Side chains at the interface of a minibinder and a PhoH family protein

The target is a PhoH family protein from Betaproteobacteria, possibly a single domain of it. Its binding site is almost entirely helical. Phe34, Leu81, Ile82 and Val85 form a hydrophobic patch, with Asp75 and Gln78 at one end and the basic Lys86, Arg89 and Arg93 at the other.

Target sequence: MKPTEIVLHPLDNVRLANLCGALDENIRQIETAFDVTIARRSERFTLQGASAQTHHAARALRHFYEKSDAPLSVDDIQLGLIEVVKLGRVVARRRC

The starting design is a 63-residue minibinder: SIALFIEIEALKYDLRIAKRVHAMMTENIRQAPKTDKERRKNRDANKRDIEELERELAALEAQ

Modelled complex:
Amino acid sequence: MKPTEIVLHPLDNVRLANLCGALDENIRQIETAFDVTIARRSERFTLQGASAQTHHAARALRHFYEKSDAPLSVDDIQLGLIEVVKLGRVVARRRC
Amino acid sequence: SIALFIEIEALKYDLRIAKRVHAMMTENIRQAPKTDKERRKNRDANKRDIEELERELAALEAQ
Repeated sequence: MKPTEIVLHPLDNVRLANLCGALDENIRQIETAFDVTIARRSERFTLQGASAQTHHAARALRHFYEKSDAPLSVDDIQLGLIEVVKLGRVVARRRC
Repeated sequence: SIALFIEIEALKYDLRIAKRVHAMMTENIRQAPKTDKERRKNRDANKRDIEELERELAALEAQ
């Protein structure tokens, strides 16, 4: 399986730290939810897993980066994961 | 039909994610009981979402 790679823009080390959380705890929450492995090098994220799951995880990373101007708790990640799923469902229904 | 199959698979995916999040919320409550009031509220809301998705899935599968 070819890994998925994304780069988060603009580069902001404070936002990246807030996204990752203490000891990368936020990243581990995202890994668990989507059953993927995420490796980070600065603003570049490499995601490994089933193609559909890595695309969902990549969308979640971009979503949380937009919200990472303040620290994100693991609770914030969990609520945001539900929000991301609900948003995807609304978009699918409108297309019908 | 293909349209019904796609809708069922989408609900199954949503359920899988919601249940994984429920398990993560449950673990957080165990680890930090002093802050668990807000966490329990969020988990209860998530459980209601799961129940609604399960009802919707069952209705589609009965067709």

The binder's first helix lays Ile17 and Val21 on the patch, while its second forms salt bridges on either side. Each round mutates the reference, the best design up to that point. All structures and effects on binding here are computed predictions, not measurements.

The first mutation, Y13F, is worth a look because it improves predicted binding. On the binder's first helix, Tyr13 rests against the target's Gln53 and His56, whereas Phe13 meets Phe34 and His56. Shedding the hydroxyl probably suits this partly nonpolar surface. The variant becomes the reference.

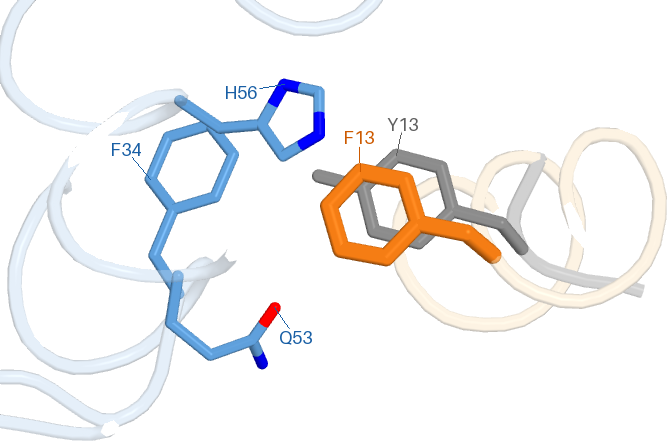
Y13F, with the old side chain in gray, the new in orange, and target Phe34, Gln53 and His56 in blue. The close-ups each come from a single predicted structure, whose polar contacts are dashed; the text follows the consensus of the predictions, so the two can differ.

Put simply, M24L with D49Y is expected to make the binder stick far more tightly. Leu24 keeps methionine's contacts with target Gln29 and Thr32, leaves Ala33, and has a backbone hydrogen bond to Gln78. On the second helix, Tyr49 trades a salt bridge to target Lys86 for packing against Ile82 and Lys86. Either mutation could be responsible, and both are kept.

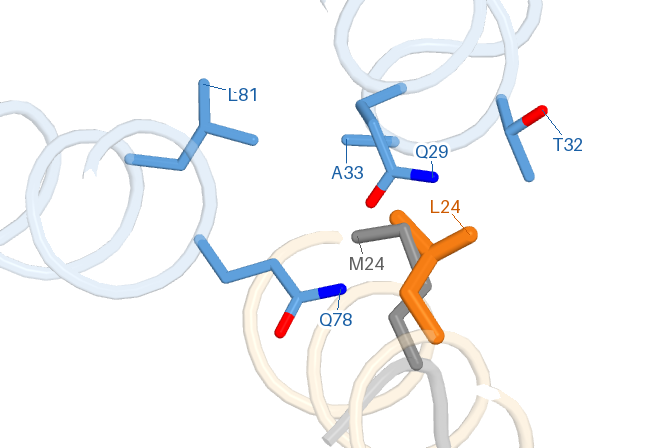
M24L among target Gln29, Thr32, Ala33, Gln78 and Leu81.

Following E7M, the target is predicted to be bound about as well as by the reference. Glu7, early in the first helix, pairs with target Arg93, while methionine finds no lasting partner. The binder's Glu56 also loses its bridge to Arg93, so these peripheral charge pairs seem to add little. Glu7 stays.

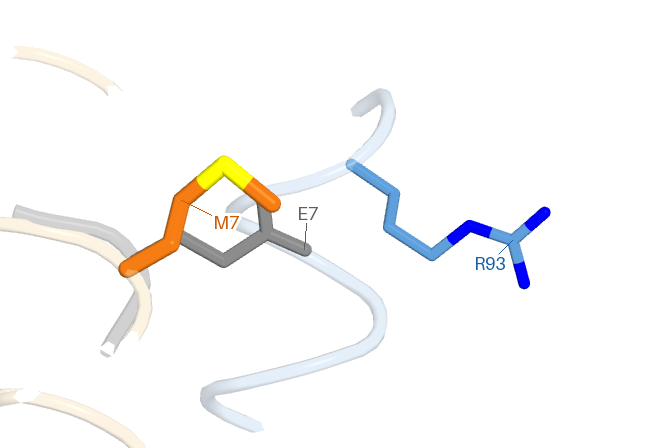
E7M beside target Arg93.

With A18L and A58K, the modelled complex seems far more tightly bound. Ala18 hardly reaches target Ile82, but Leu18 extends from the first helix onto both Ile82 and Val85. Position 58, on the second helix, has no stable target contact before or after. Better coverage of the patch is the likelier explanation, though the mutations are not tested separately. Both enter the reference.

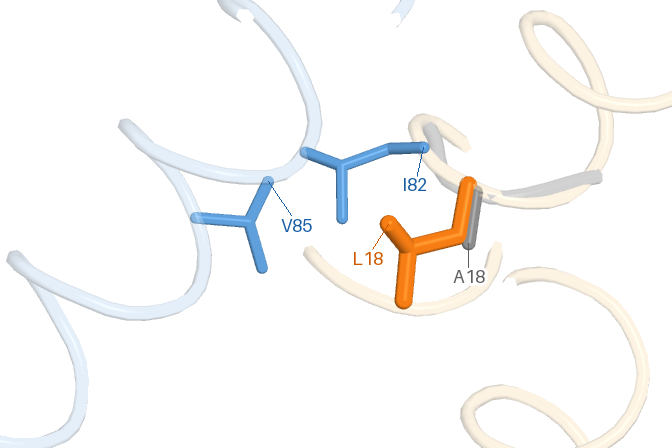
A18L with target Ile82 and Val85.

L24S has essentially no expected effect on affinity. Serine gives up leucine's packing against target Gln29 and Thr32 and hydrogen-bonds to Gln78, while the binder's Asn28 loses its bond to target Asp75. Hydrophobic bulk at 24 appears optional, but the reference keeps leucine.

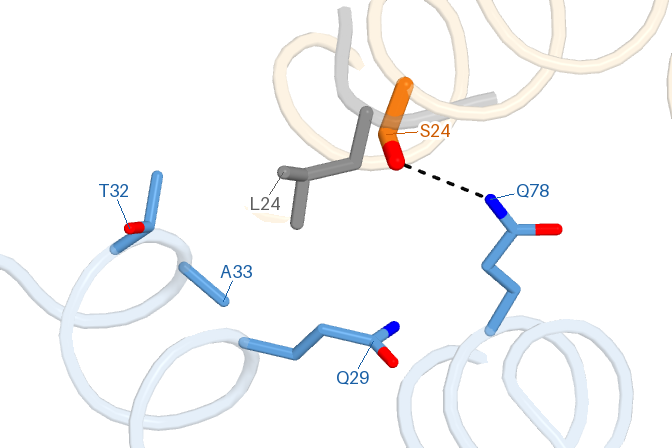
L24S among target Gln29, Thr32, Ala33 and Gln78.

R39H with N42G deserves a look because it impairs predicted binding. Both lie on the second helix. His39 offers target Asp75 a hydrogen bond in place of a salt bridge, and Gly42 only grazes target Leu79, where asparagine made proper contact. Glycine may also loosen the helix. Neither is kept.

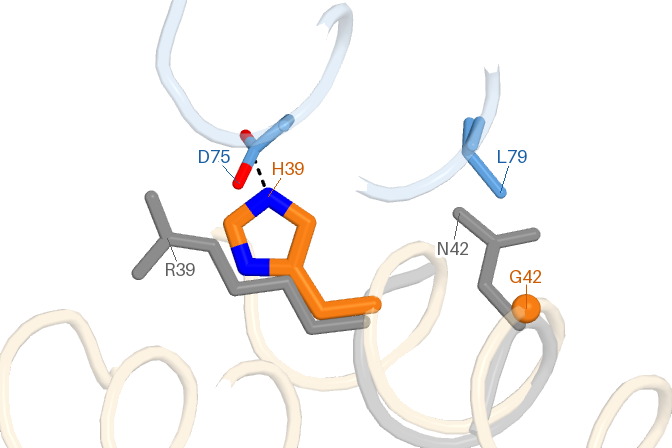
R39H and N42G with target Asp75 and Leu79.

In short, L18F with R20H is predicted to make the binder stick far less tightly. Phe18 still covers target Ile82 and Val85 and adds Lys86, but His20 lacks arginine's hydrogen bond to the backbone of target Ala33. The binder's Leu24 also leaves target Gln29 and Thr32, suggesting that the first helix sits differently. The reference stands.

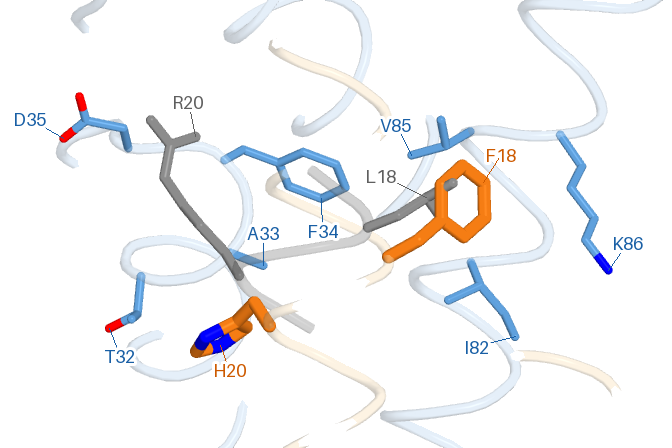
L18F and R20H with target residues including Ala33, Ile82, Val85 and Lys86.

Following F13P and M25F, the target is expected to be bound far worse than by the reference. Beforehand, Phe13 touches target Ala52, Gln53 and His56, and Met25 touches target Gln78 and Ile82. The variant cannot be placed reliably, so its contacts are unknown. Proline plausibly disrupts the first helix, although Phe25 may contribute. Both are dropped.

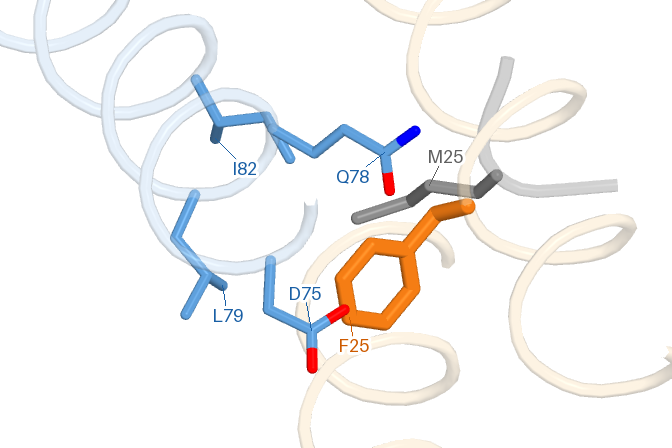
M25F with target Asp75, Gln78, Leu79 and Ile82.

With D14E and L18K, the computed complex looks far more loosely bound. Glu14, on the first helix, preserves aspartate's salt bridge to target Arg89. Lys18 retains target Ile82 but loses Val85, and it brings a charge to the hydrophobic patch. That is a likely cost, though the round cannot apportion blame. Neither mutation is retained.

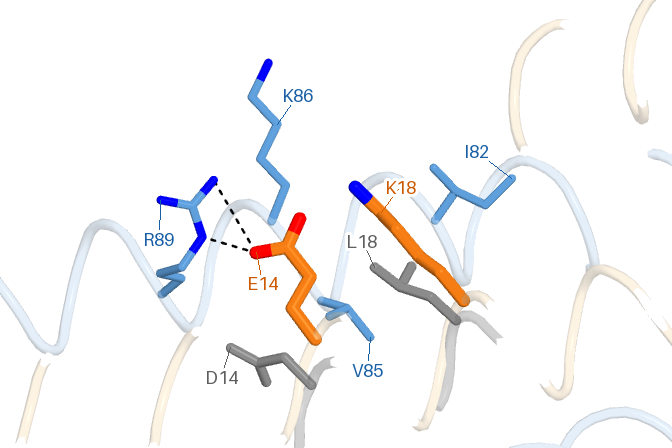
D14E and L18K with target Ile82, Val85, Lys86 and Arg89.

The predicted effect of L24H with R39H on affinity is strongly detrimental. His24 holds target Thr32 but not Gln29, and His39 again replaces the salt bridge to target Asp75 with a hydrogen bond. Since serine is tolerated at 24, lost packing there is a poor explanation; the histidine rings may simply fit badly at one or both sites. The reference is unchanged.

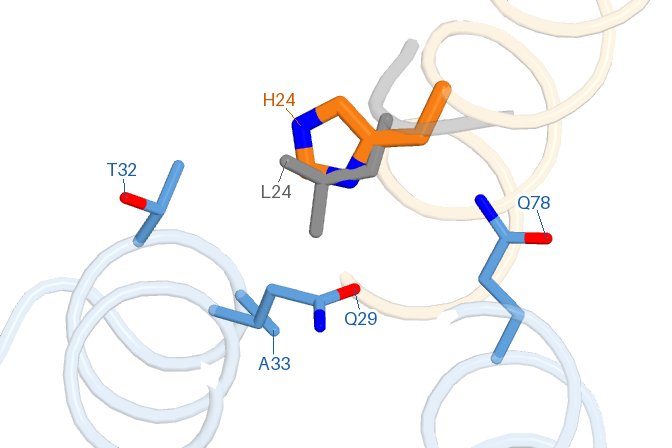
L24H among target Gln29, Thr32, Ala33 and Gln78.

V21F with N46V merits attention because it greatly impairs modelled binding. Val21 sits centrally against target Gln78, Leu81 and Ile82. Phe21 exchanges Gln78 for target Ala33, and the binder's Ile17 comes away from target Val85, as though the ring were wedging the helix aside. Position 46, on the second helix, touches target Ile82 as either residue, but its share is unknown. The pair is set aside.

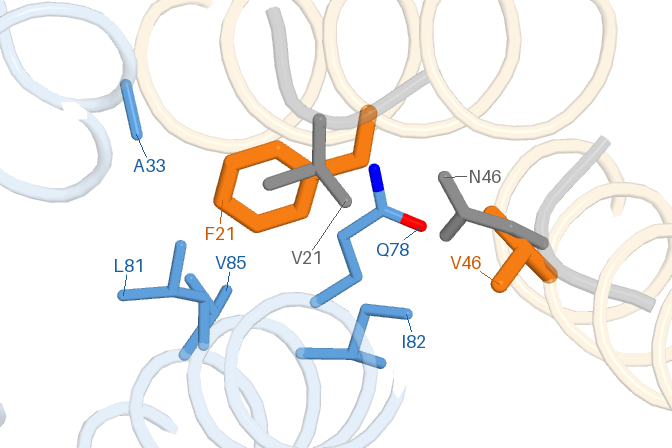
V21F and N46V with target Ala33, Gln78, Leu81, Ile82 and Val85.

Put simply, R39N with E56Q is expected to leave the binder sticking much as before. The salt bridges from Arg39 to target Asp75 and from Glu56 to target Arg89 and Arg93 dwindle to glancing contacts. Exposed ion pairs often gain little over contact with water. This also suggests that a lost bridge alone does not explain the two His39 variants. The reference stays.

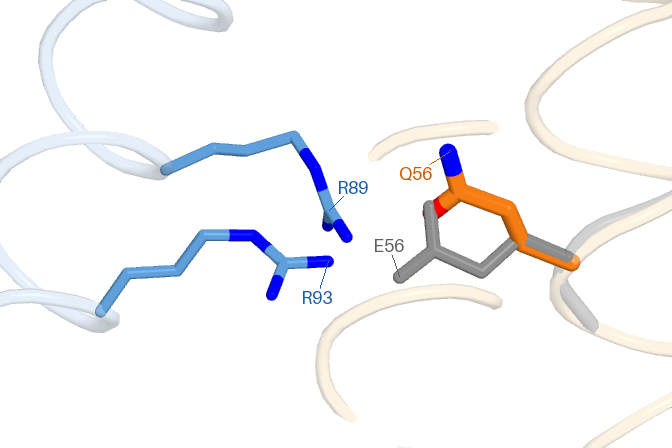
E56Q beside target Arg89 and Arg93.

Following I17V, the target is predicted to be bound better than by the reference. Valine is one carbon smaller and meets the same target residues, Phe34 and Val85, so the contacts do not explain the gain. It may fit a tight space more comfortably. Val17 is carried forward.

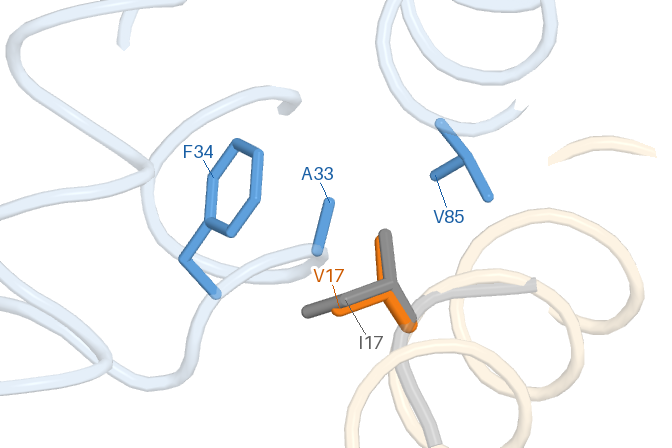
I17V with target Ala33, Phe34 and Val85.

With M25V and Y49W, the modelled complex seems much more loosely bound. Val25 keeps target Gln78 but loses methionine's reach to Ile82. Trp49 spreads over target Ile82, Val85 and Lys86, where the reference tyrosine meets only Lys86. A gap at 25, crowding at 49, or both could account for the loss. Neither is adopted.

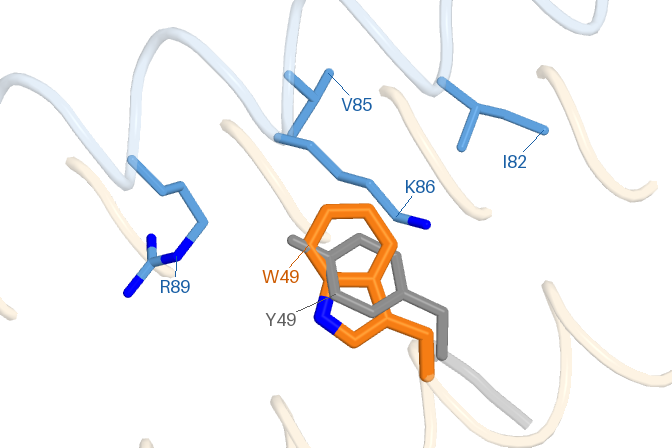
Y49W with target Ile82, Val85, Lys86 and Arg89.

No appreciable effect on affinity is expected from E56D. The shorter aspartate, late in the second helix, loses glutamate's salt bridges to target Arg89 and Arg93, again implying that they are dispensable. Glu56 remains.

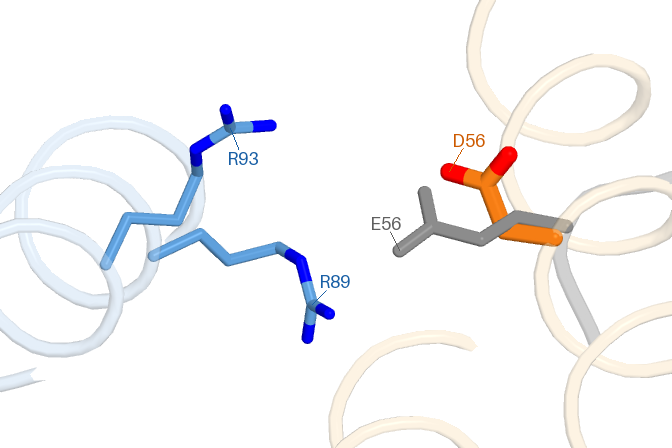
E56D beside target Arg89 and Arg93.

V17F with M25H is worth examining because it severely impairs predicted binding. Phe17 adds target Ala33 and Leu81 to valine's contacts, while His25 hydrogen-bonds to target Gln78 but loses Ile82. The binder's Val21 and Asn28 let go of target Gln78 and Asp75, respectively. Excess bulk at 17 and lost hydrophobic contact at 25 are both plausible causes, and neither mutation is kept.

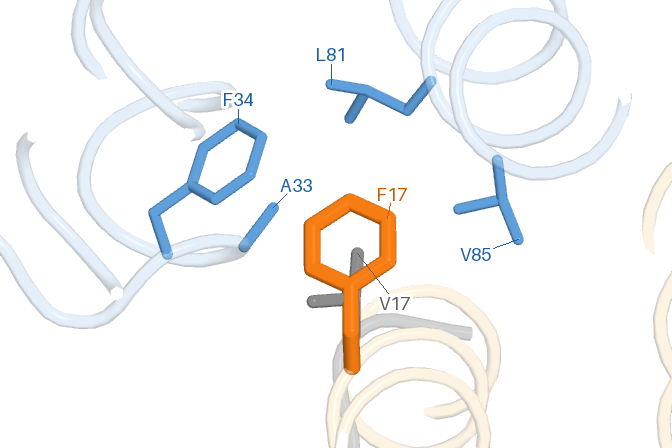
V17F with target Ala33, Phe34, Leu81 and Val85.

The best design of the series carries Y13F, I17V, A18L, M24L, D49Y and A58K. Its interface is confidently modelled, and it is predicted to bind far better than the start.

Its sequence is: SIALFIEIEALKFDLRVLKRVHALMTENIRQAPKTDKERRKNRDANKRYIEELERELKALEAQ

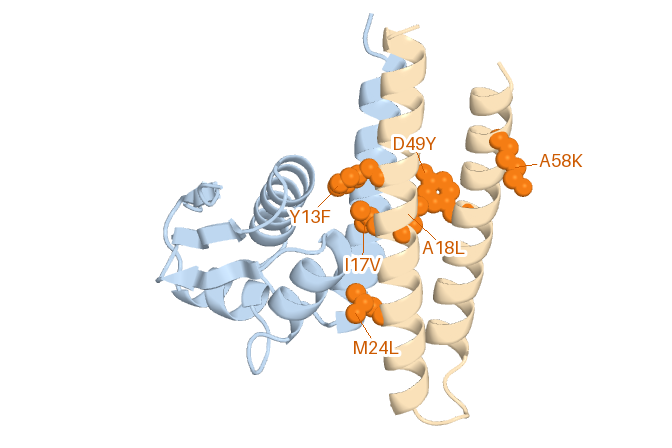
The final complex, with the target in pale blue, the binder in pale orange, and side chains that differ from the start as orange spheres.

The predictions favor a binder whose first helix covers the target's hydrophobic patch with modestly sized nonpolar side chains: valine at 17 and 21, leucine at 18 and methionine at 25. Phenylalanine is preferred to tyrosine at 13. The best design also sets Tyr49 against target Lys86, Asp14 against target Arg89, and Arg20 against the backbone of target Ala33, though none of these is tested alone. Binder position 24 accepts leucine or serine, and the outlying salt bridges from 7, 39 and 56 appear to matter little.

The predictions disfavor variants with phenylalanine at binder positions 17, 18 or 21, tryptophan at 49, lysine at 18, histidine at 20, 24 or 39, the tested replacements for Met25, or proline or glycine within the helices. Each of those warnings comes from paired mutations. Taken together, they suggest that this site rewards a close hydrophobic fit on intact helices more than it rewards extra bulk.